Designing an antibody Fv against a cupin domain

How can an antibody grip a surface made largely of loops, where greasy side chains sit among charged groups and exposed backbone? Burying nonpolar surface favors binding, but any polar group that loses its water needs a new partner. That is the problem at this site on a quercetin 2,3-dioxygenase C-terminal cupin domain-containing protein from Gammaproteobacteria.

Target sequence: MEDKQQIRVWAGERKLLPIGKSPVHYHFHCLMGEGYLRIMSSAQRQLVKQGDEFTIMVGDIATLTGKQTMLVELKN

Starting Fv: VH: EVQLQQSGAELVKAGASVKLSCPASGLSLTGYFFHWVKQRPEQGLEWIGRIFPYFGETKFDPKFQGKATITADTSSNTAYLQLSSLTSEDTAVYYCARRLYVYSGYWGQGTTLTVSS VL: DIQMTQSSSSFSVSLGDRVTITCKATEDLLGAVAWYQQKPGSAPRLLISGFFSLQTGVPSRFSGSGSGKDYTLSITSLQTEDVATYYCQQLLSLTATFGGGTKLEIK

Co-folded model of the target and the binder:
Amino acid sequence: MEDKQQIRVWAGERKLLPIGKSPVHYHFHCLMGEGYLRIMSSAQRQLVKQGDEFTIMVGDIATLTGKQTMLVELKN
Amino acid sequence: EVQLQQSGAELVKAGASVKLSCPASGLSLTGYFFHWVKQRPEQGLEWIGRIFPYFGETKFDPKFQGKATITADTSSNTAYLQLSSLTSEDTAVYYCARRLYVYSGYWGQGTTLTVSS
Amino acid sequence: DIQMTQSSSSFSVSLGDRVTITCKATEDLLGAVAWYQQKPGSAPRLLISGFFSLQTGVPSRFSGSGSGKDYTLSITSLQTEDVATYYCQQLLSLTATFGGGTKLEIK
């Protein structure tokens, strides 16, 4: 049941998000802090805050840039 | 064995169209981006475009908009590159490649296209 | 759009040399870079994949390194079979941009 990965993004750091195990989507949950999500396939960019969830399609690439130090969970 | 076995060399007249194929064996098209890359004689590698076969979505370098069409057929596990209105500038080797995430993956051996006047 | 620059189009090298080939990106790649070797008449051969991962069958004298916008392919003790053109590729975006290539030539 507990198949989750936590990713810390320091304030000012840009970090590549890991891939998950799902065949279609990777689901993330921002547990703490906030930062900017950039989805590389679409050049889409958005602010992510504590409590937000977001989805990355299989095969896509995403980065987070910490505005405040973030803790983000990848839900497998 | 996993491989991308590209179609054989093509000799085509200027003004015509051609469709190059990239059948995959031992690997799935689903869940991966497939890329096409052009290399003219003694020149560098140029990205043409990509397809995500699961959704059928494509994106192209602006230089190839209107020149290239990329498709995939999941039932035959094959990606395709179609080039229209051929000119001598289209004489090149064309590579297909499958990528996952930040890893370069499998590359085809290339298909040589020669455009004659 | 991420652009890749290989500042040297060619190097004159001698057998046994330590050779370094550099590539500069227009933005931080976070280690998402690949390196290819290509010999005349052949398809590019992947040497190094993302996070400097050496590919199976590639000699250990090849290595990748770098951070931020600046990345390097190193060849220790150059062999005759290493004379080729080398390309970098950014892997961070799905536009797959390549550097212009660096050709090694024997002195």

All structures and outcomes here are computed predictions, and none has been measured. Binder residues are marked HC (heavy chain) or LC (light chain), and numbering runs sequentially along each chain rather than following an antibody scheme. Each variant is built on and compared with the reference, the best design so far, which at first is the starting Fv.

Variant 1. In the presence of LC L92->D, predicted binding appears greatly diminished. The leucine, in CDR-L3, rests against target L16 and M40, whereas the aspartate variant yields no reliable model of the complex. A plausible reason is that a carboxylate pays heavily to shed its water beside nonpolar side chains that offer nothing in return.

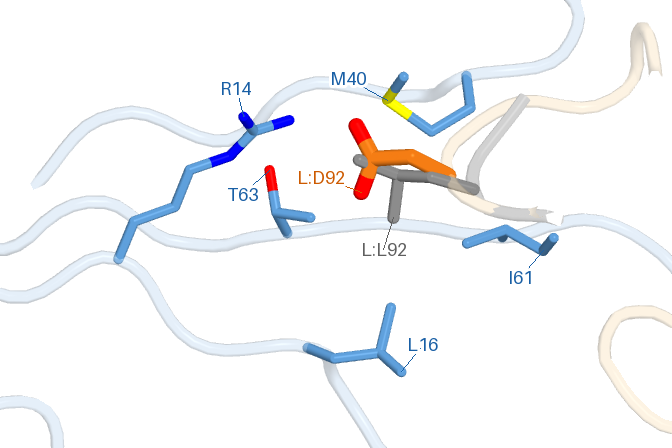
LC L92->D, overlaid on the earlier design's pose near target R14, L16 and M40, with the old side chain gray, the new one orange and target residues blue. Only one of the repeated predictions is pictured each time, with dashes for its possible hydrogen bonds; the text goes by what most predictions agree on, which may be fewer bonds.

Variant 2. With LC E27->Y on the binder, predicted binding is far down against the reference. The CDR-L1 glutamate forms salt bridges with target R14 and R38. Tyrosine hydrogen-bonds to R38 and lies against it, while LC D28 picks up a salt bridge to R14 and LC L94 loses touch with target S41. These new contacts apparently cannot replace an acid placed to meet both arginines.

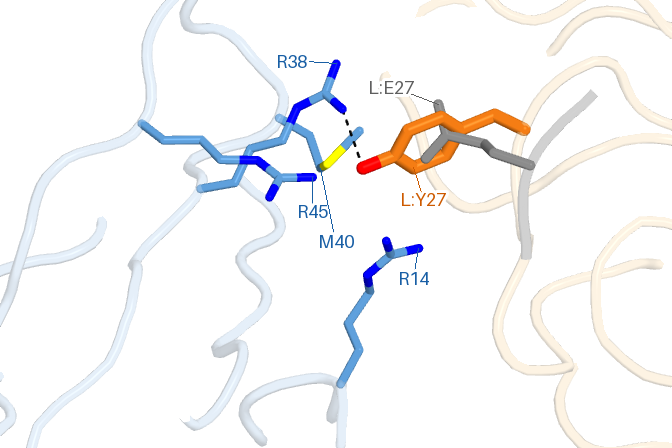
LC E27->Y, with target R14, R38, M40 and R45.

Variant 3. The predicted effect of HC Y101->I is much weaker binding. This CDR-H3 tyrosine hydrogen-bonds to the backbone of target L17 and covers P18 and I19. With isoleucine, no placement of the binder can be trusted. Hydrophobicity alone seems insufficient here, since isoleucine has neither the reach of the ring nor its hydroxyl.

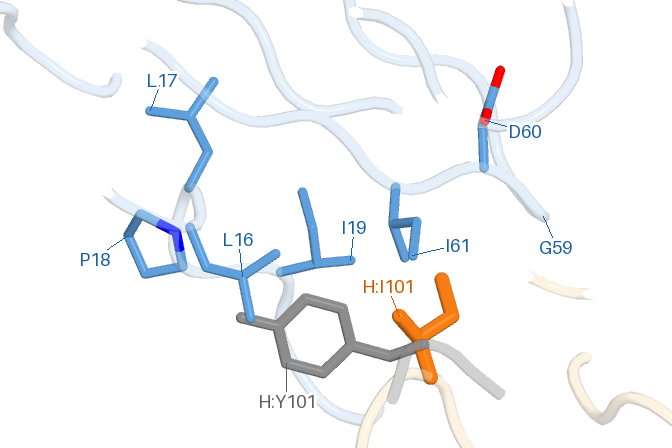
HC Y101->I, with target L16 to I19 and G59 to I61.

Variant 4. With HC Y101->G, modelled binding appears sharply diminished, and again no dependable pose emerges. Glycine removes the side chain that reaches target L17, P18 and I19, and it may also loosen the loop. Together with isoleucine, it suggests that the tyrosine is an anchor, though neither edit separates the ring's contribution from the hydroxyl's.

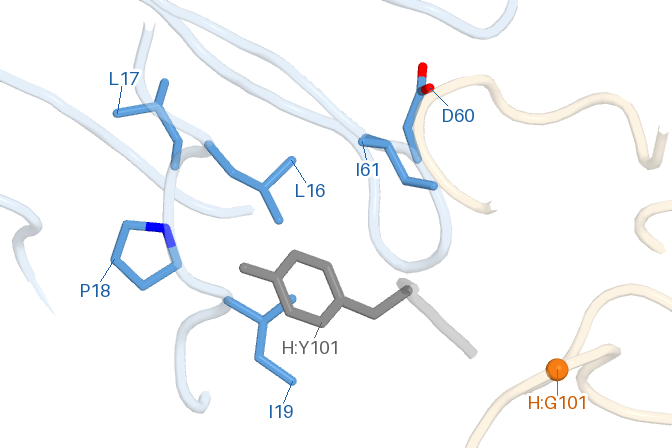
HC Y101->G, overlaid on the earlier design's pose, with target L16 to I19, D60 and I61.

Variant 5. HC F52->Y puts predicted binding up on the reference. The phenylalanine in CDR-H2 leans on target V58, and the tyrosine forms a hydrogen bond to that residue's backbone. The benefit probably comes from giving an exposed peptide group a partner while keeping an aromatic ring of nearly the same shape. This variant becomes the reference.

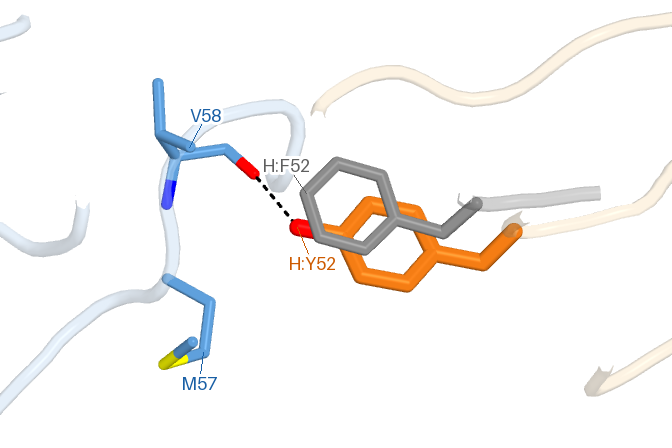
HC F52->Y, with target M57 and V58.

Variant 6. The expected effect of HC E57->N is binding that is neither stronger nor weaker. Neither side chain makes lasting contact from this CDR-H2 position, which may be why removing the charge matters little. Elsewhere, HC Y54 settles against target H25 and HC Y103 against target K21, without an evident benefit. The reference is unchanged.

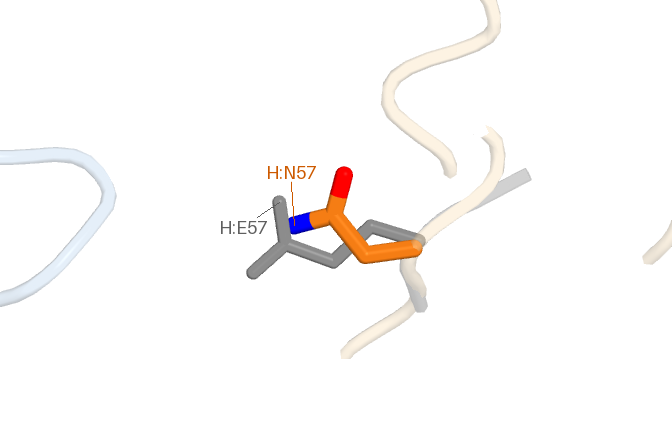
HC E57->N, with no target residue close enough to be drawn.

Variant 7. In the presence of LC A32->V, predicted binding appears diminished. The CDR-L1 alanine has no persistent contact, and valine only grazes target L16. Meanwhile LC L30 and LC L92 both lose their hold on L16, although HC Y101 gains contact with target I61. The branched side chain seems to crowd out neighbors that fit better.

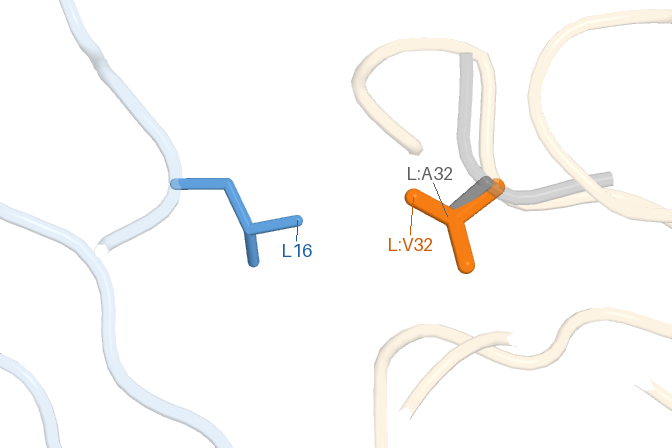
LC A32->V, with target L16.

Variant 8. HC V102->I leaves predicted binding flat against the reference. Both residues sit against target L16 and I61 from CDR-H3. There appears to be room for the extra carbon, but it reaches no new partner, and valine stays.

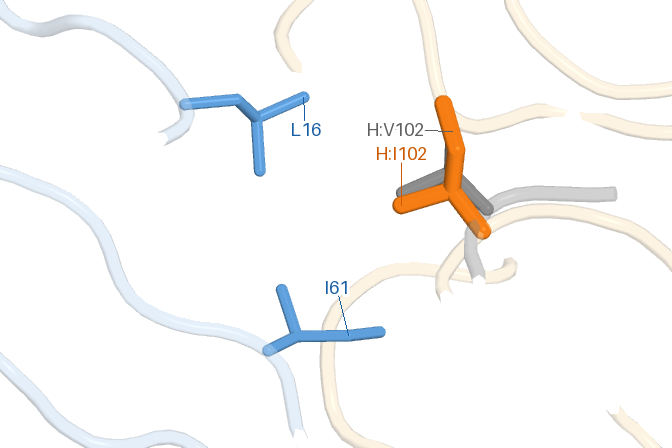
HC V102->I, with target L16 and I61.

Variant 9. The predicted effect of HC E57->N together with HC L100->F is stronger binding. HC N57 still makes no steady contact. In CDR-H3, however, the leucine that had no regular partner gives way to a ring nestled among target I19, K21, S22, P23 and G59. HC Y101 also gains target L16, and LC L94 gains target M40. Because HC E57->N alone is neutral in variant 6, the phenylalanine probably supplies the gain, its broad face filling space that leucine leaves open. Both edits enter the reference.

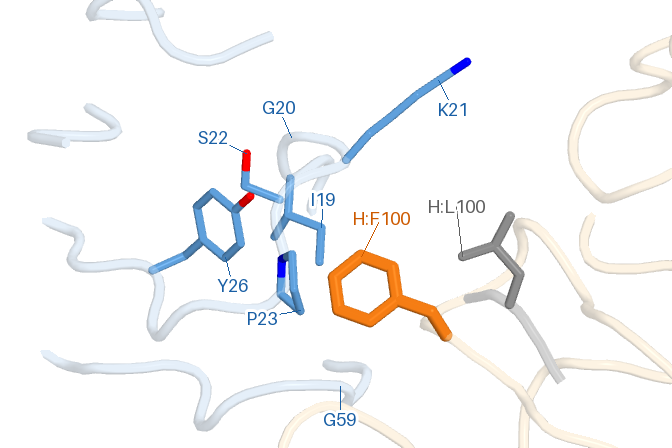
HC L100->F, with target I19 to P23, Y26 and G59.

Variant 10. With HC Y52->F and HC F100->L, modelled binding appears diminished. HC F52 still touches target V58 but cannot hydrogen-bond to its backbone, and HC L100 gives up the ring's contacts around target I19 to P23 and G59. HC F33 and HC R50 also lose target S41, and LC L94 loses target M40. This double reversal agrees with variants 5 and 9, without showing which half costs more.

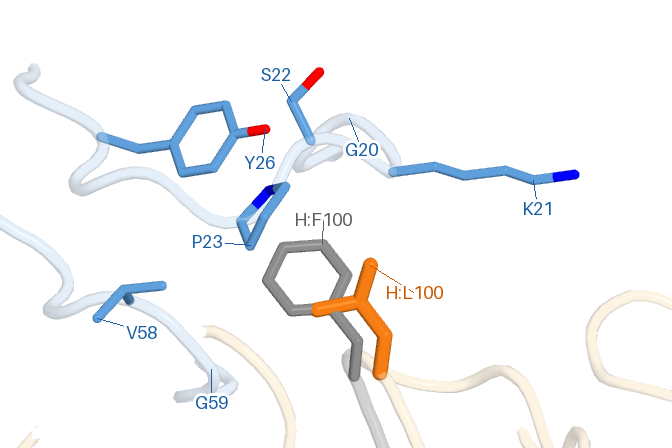
HC F100->L, with target G20 to P23, Y26, V58 and G59.

Variant 11. HC F33->N brings predicted binding down from the reference. The CDR-H1 ring lies across target S41 and G59, while asparagine hydrogen-bonds to the G59 backbone. HC Y52 gains contact with G59, but HC F100 loses it, HC R50 loses its bond to the S41 backbone, and LC L94 leaves target M40. Unlike variant 5, this hydrogen bond comes at the price of a ring, one that seems to support the contacts around it.

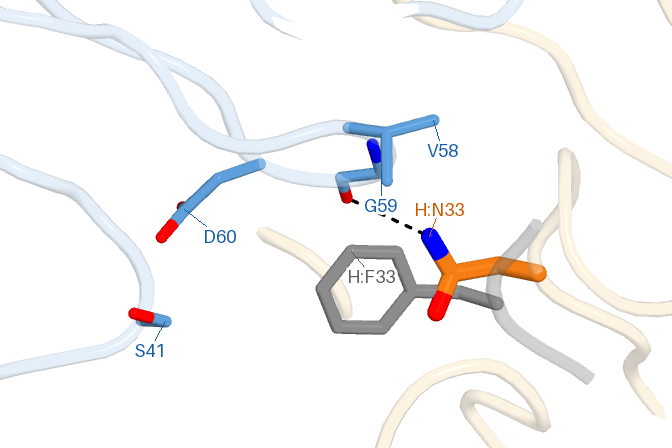
HC F33->N, with target S41, V58, G59 and D60.

Variant 12. The expected effect of HC Y103->F is binding that is neither stronger nor weaker. The CDR-H3 tyrosine touches target K21, and phenylalanine has no consistent partner. That contact evidently adds little, perhaps because a flexible lysine makes a loose packing surface. The reference keeps tyrosine.

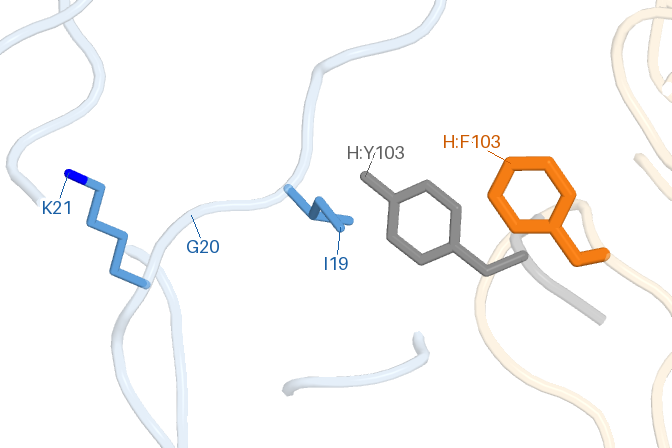
HC Y103->F, with target I19, G20 and K21.

Variant 13. In the presence of HC F33->L and LC L30->D, predicted binding appears greatly diminished. HC L33 merely brushes target G59, where the ring covered both S41 and G59. As in variant 11, HC Y52 gains G59, HC F100 loses it, and the bond from HC R50 to S41 disappears. LC D30 trades packing on target R14 and L16 for a salt bridge to R14, which the LC D28 backbone also hydrogen-bonds. The polar gains apparently fail to repay the lost packing, though the cost cannot be divided between the edits.

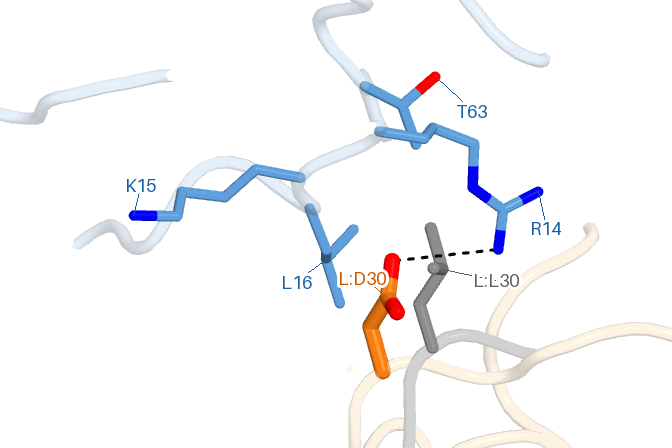
LC L30->D, with target R14, K15, L16 and T63.

Variant 14. With LC L94->H, predicted binding is down against the reference. This CDR-L3 leucine fits among target M40, S41, D60 and I61. Histidine keeps only a glancing contact with M40, and HC F100 loses target I19. A flat, polar ring probably suits this spot less well than a pliable aliphatic side chain.

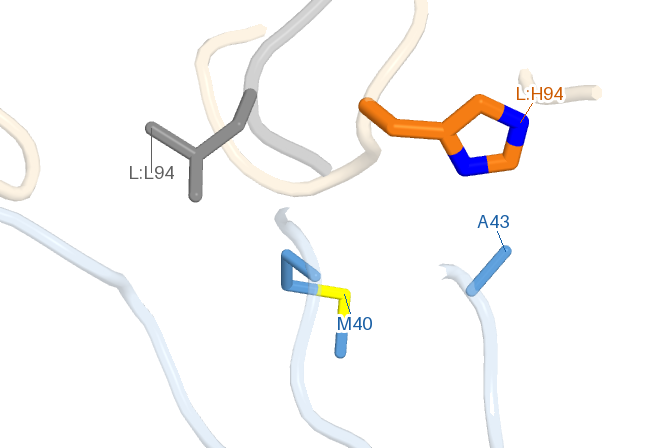
LC L94->H, with the old binder overlaid on the new pose, beside target M40 and A43.

Variant 15. The computed effect of HC Y32->S with HC Y101->G is much weaker binding. In CDR-H1, serine loses the tyrosine's contact with target P23. HC G101 retains the backbone-to-backbone hydrogen bond with target G59, but gives up packing on L16, I19 and I61 and the bond to the L17 backbone. HC F100 also loses I19. The glycine edit is very costly by itself in variant 4, so this result says little about HC Y32.

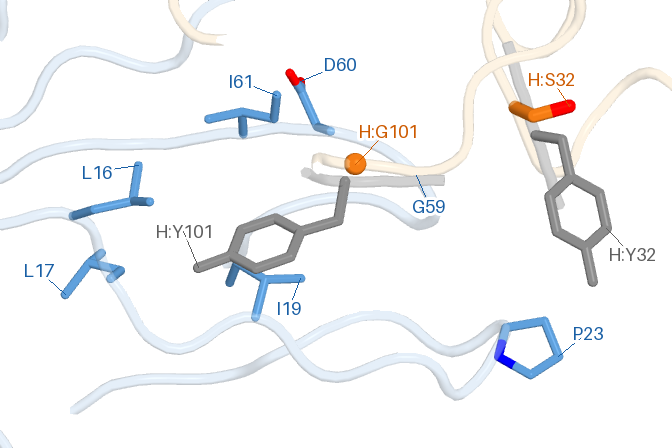
HC Y101->G and HC Y32->S, with target L16, L17, I19, P23 and G59 to I61.

Variant 16. With LC L30->V, modelled binding appears diminished. Valine touches target R14 and L16 just as leucine does, and the LC D28 backbone gains a hydrogen bond to R14, while HC F33 loses target S41. The contacts do not clearly explain the decline, though the shorter side chain may fit less snugly.

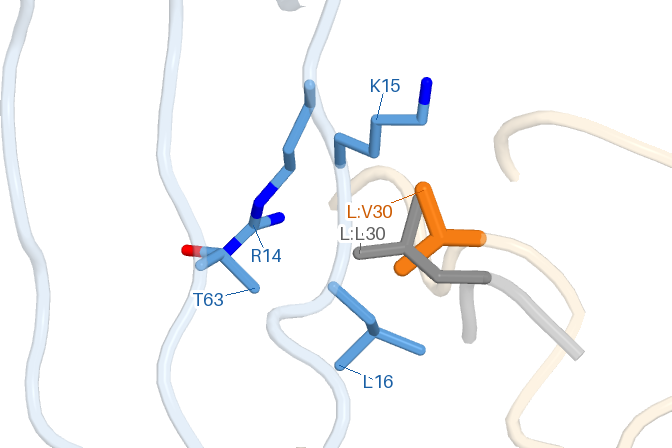
LC L30->V, with target R14, K15, L16 and T63.

Variant 17. HC Y52->F with HC Y54->S sends predicted binding down from the reference. HC F52 stays against target V58 without the backbone hydrogen bond. HC Y54, also in CDR-H2, hydrogen-bonds to target H25 and packs against H25, M57 and V58, all of which serine gives up. HC F33 loses target S41, and LC L94 loses target M40. Variant 5 suggests that the missing hydroxyl at HC 52 contributes, leaving the share of HC Y54 uncertain.

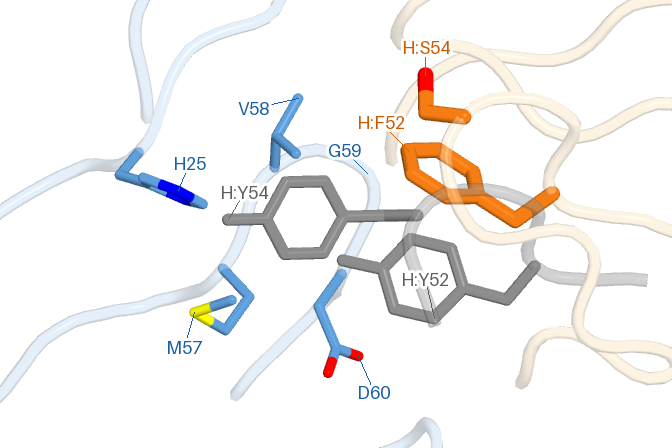
HC Y52->F and HC Y54->S, with target H25 and M57 to D60.

Variant 18. The predicted effect of HC F100->P with HC Y103->R is far weaker binding, and no credible pose is found. Proline removes the ring lodged against target I19, K21, S22, P23 and G59, and may distort CDR-H3. Arginine puts a positive charge where tyrosine touched target K21. Either could be harmful, and this variant cannot tell them apart.

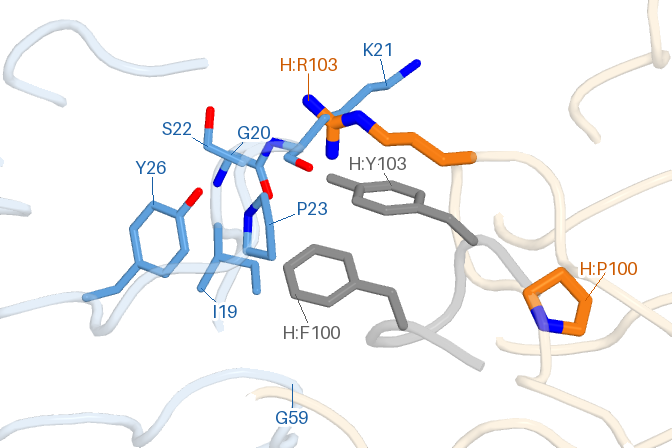
HC F100->P and HC Y103->R, overlaid on the earlier design's pose, with target I19 to P23, Y26 and G59.

The best design overall is variant 9, which carries HC F52->Y, HC E57->N and HC L100->F. Its predicted binding is far better than that of the starting Fv, and its interface is modelled with confidence.

Final Fv: VH: EVQLQQSGAELVKAGASVKLSCPASGLSLTGYFFHWVKQRPEQGLEWIGRIYPYFGNTKFDPKFQGKATITADTSSNTAYLQLSSLTSEDTAVYYCARRFYVYSGYWGQGTTLTVSS VL: DIQMTQSSSSFSVSLGDRVTITCKATEDLLGAVAWYQQKPGSAPRLLISGFFSLQTGVPSRFSGSGSGKDYTLSITSLQTEDVATYYCQQLLSLTATFGGGTKLEIK

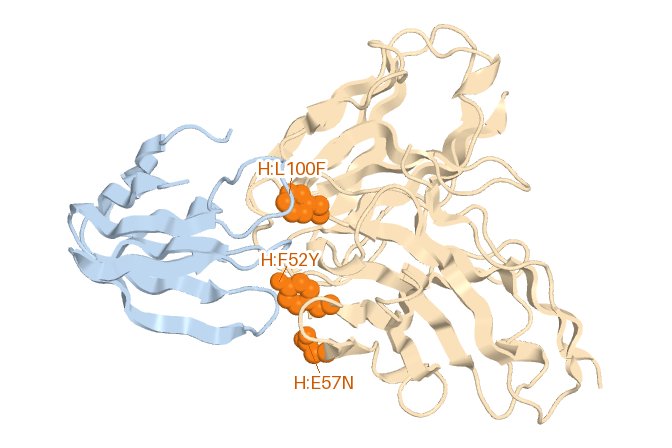
The whole final complex, with the target pale blue, the binder pale orange and side chains that differ from the start as orange spheres.

For this target, the predictions favor heavy-chain aromatic rings laid against its loops. HC Y101 spans target L16, I19 and I61 while bonding to the L17 backbone, HC F100 fills the space between target I19 to P23 and G59, and HC F33 covers target S41 and G59. At HC 52, tyrosine is preferred, its hydroxyl suited to the target V58 backbone. HC Y32, R50, Y54 and F55 add contacts, but none is tested alone.

On the light chain, the predictions favor leucines at LC 30 and 92 against target L16, another at LC 94 against target M40 and I61, a small residue at LC 32, and an acid at LC 27 facing target R14. HC 57, 102 and 103 tolerate the conservative edits tried. The changes to avoid are placing charge against the nonpolar patch at target L16, crowding the leucines around it, shrinking the anchoring rings, and giving up well-fitted packing to gain a hydrogen bond or salt bridge.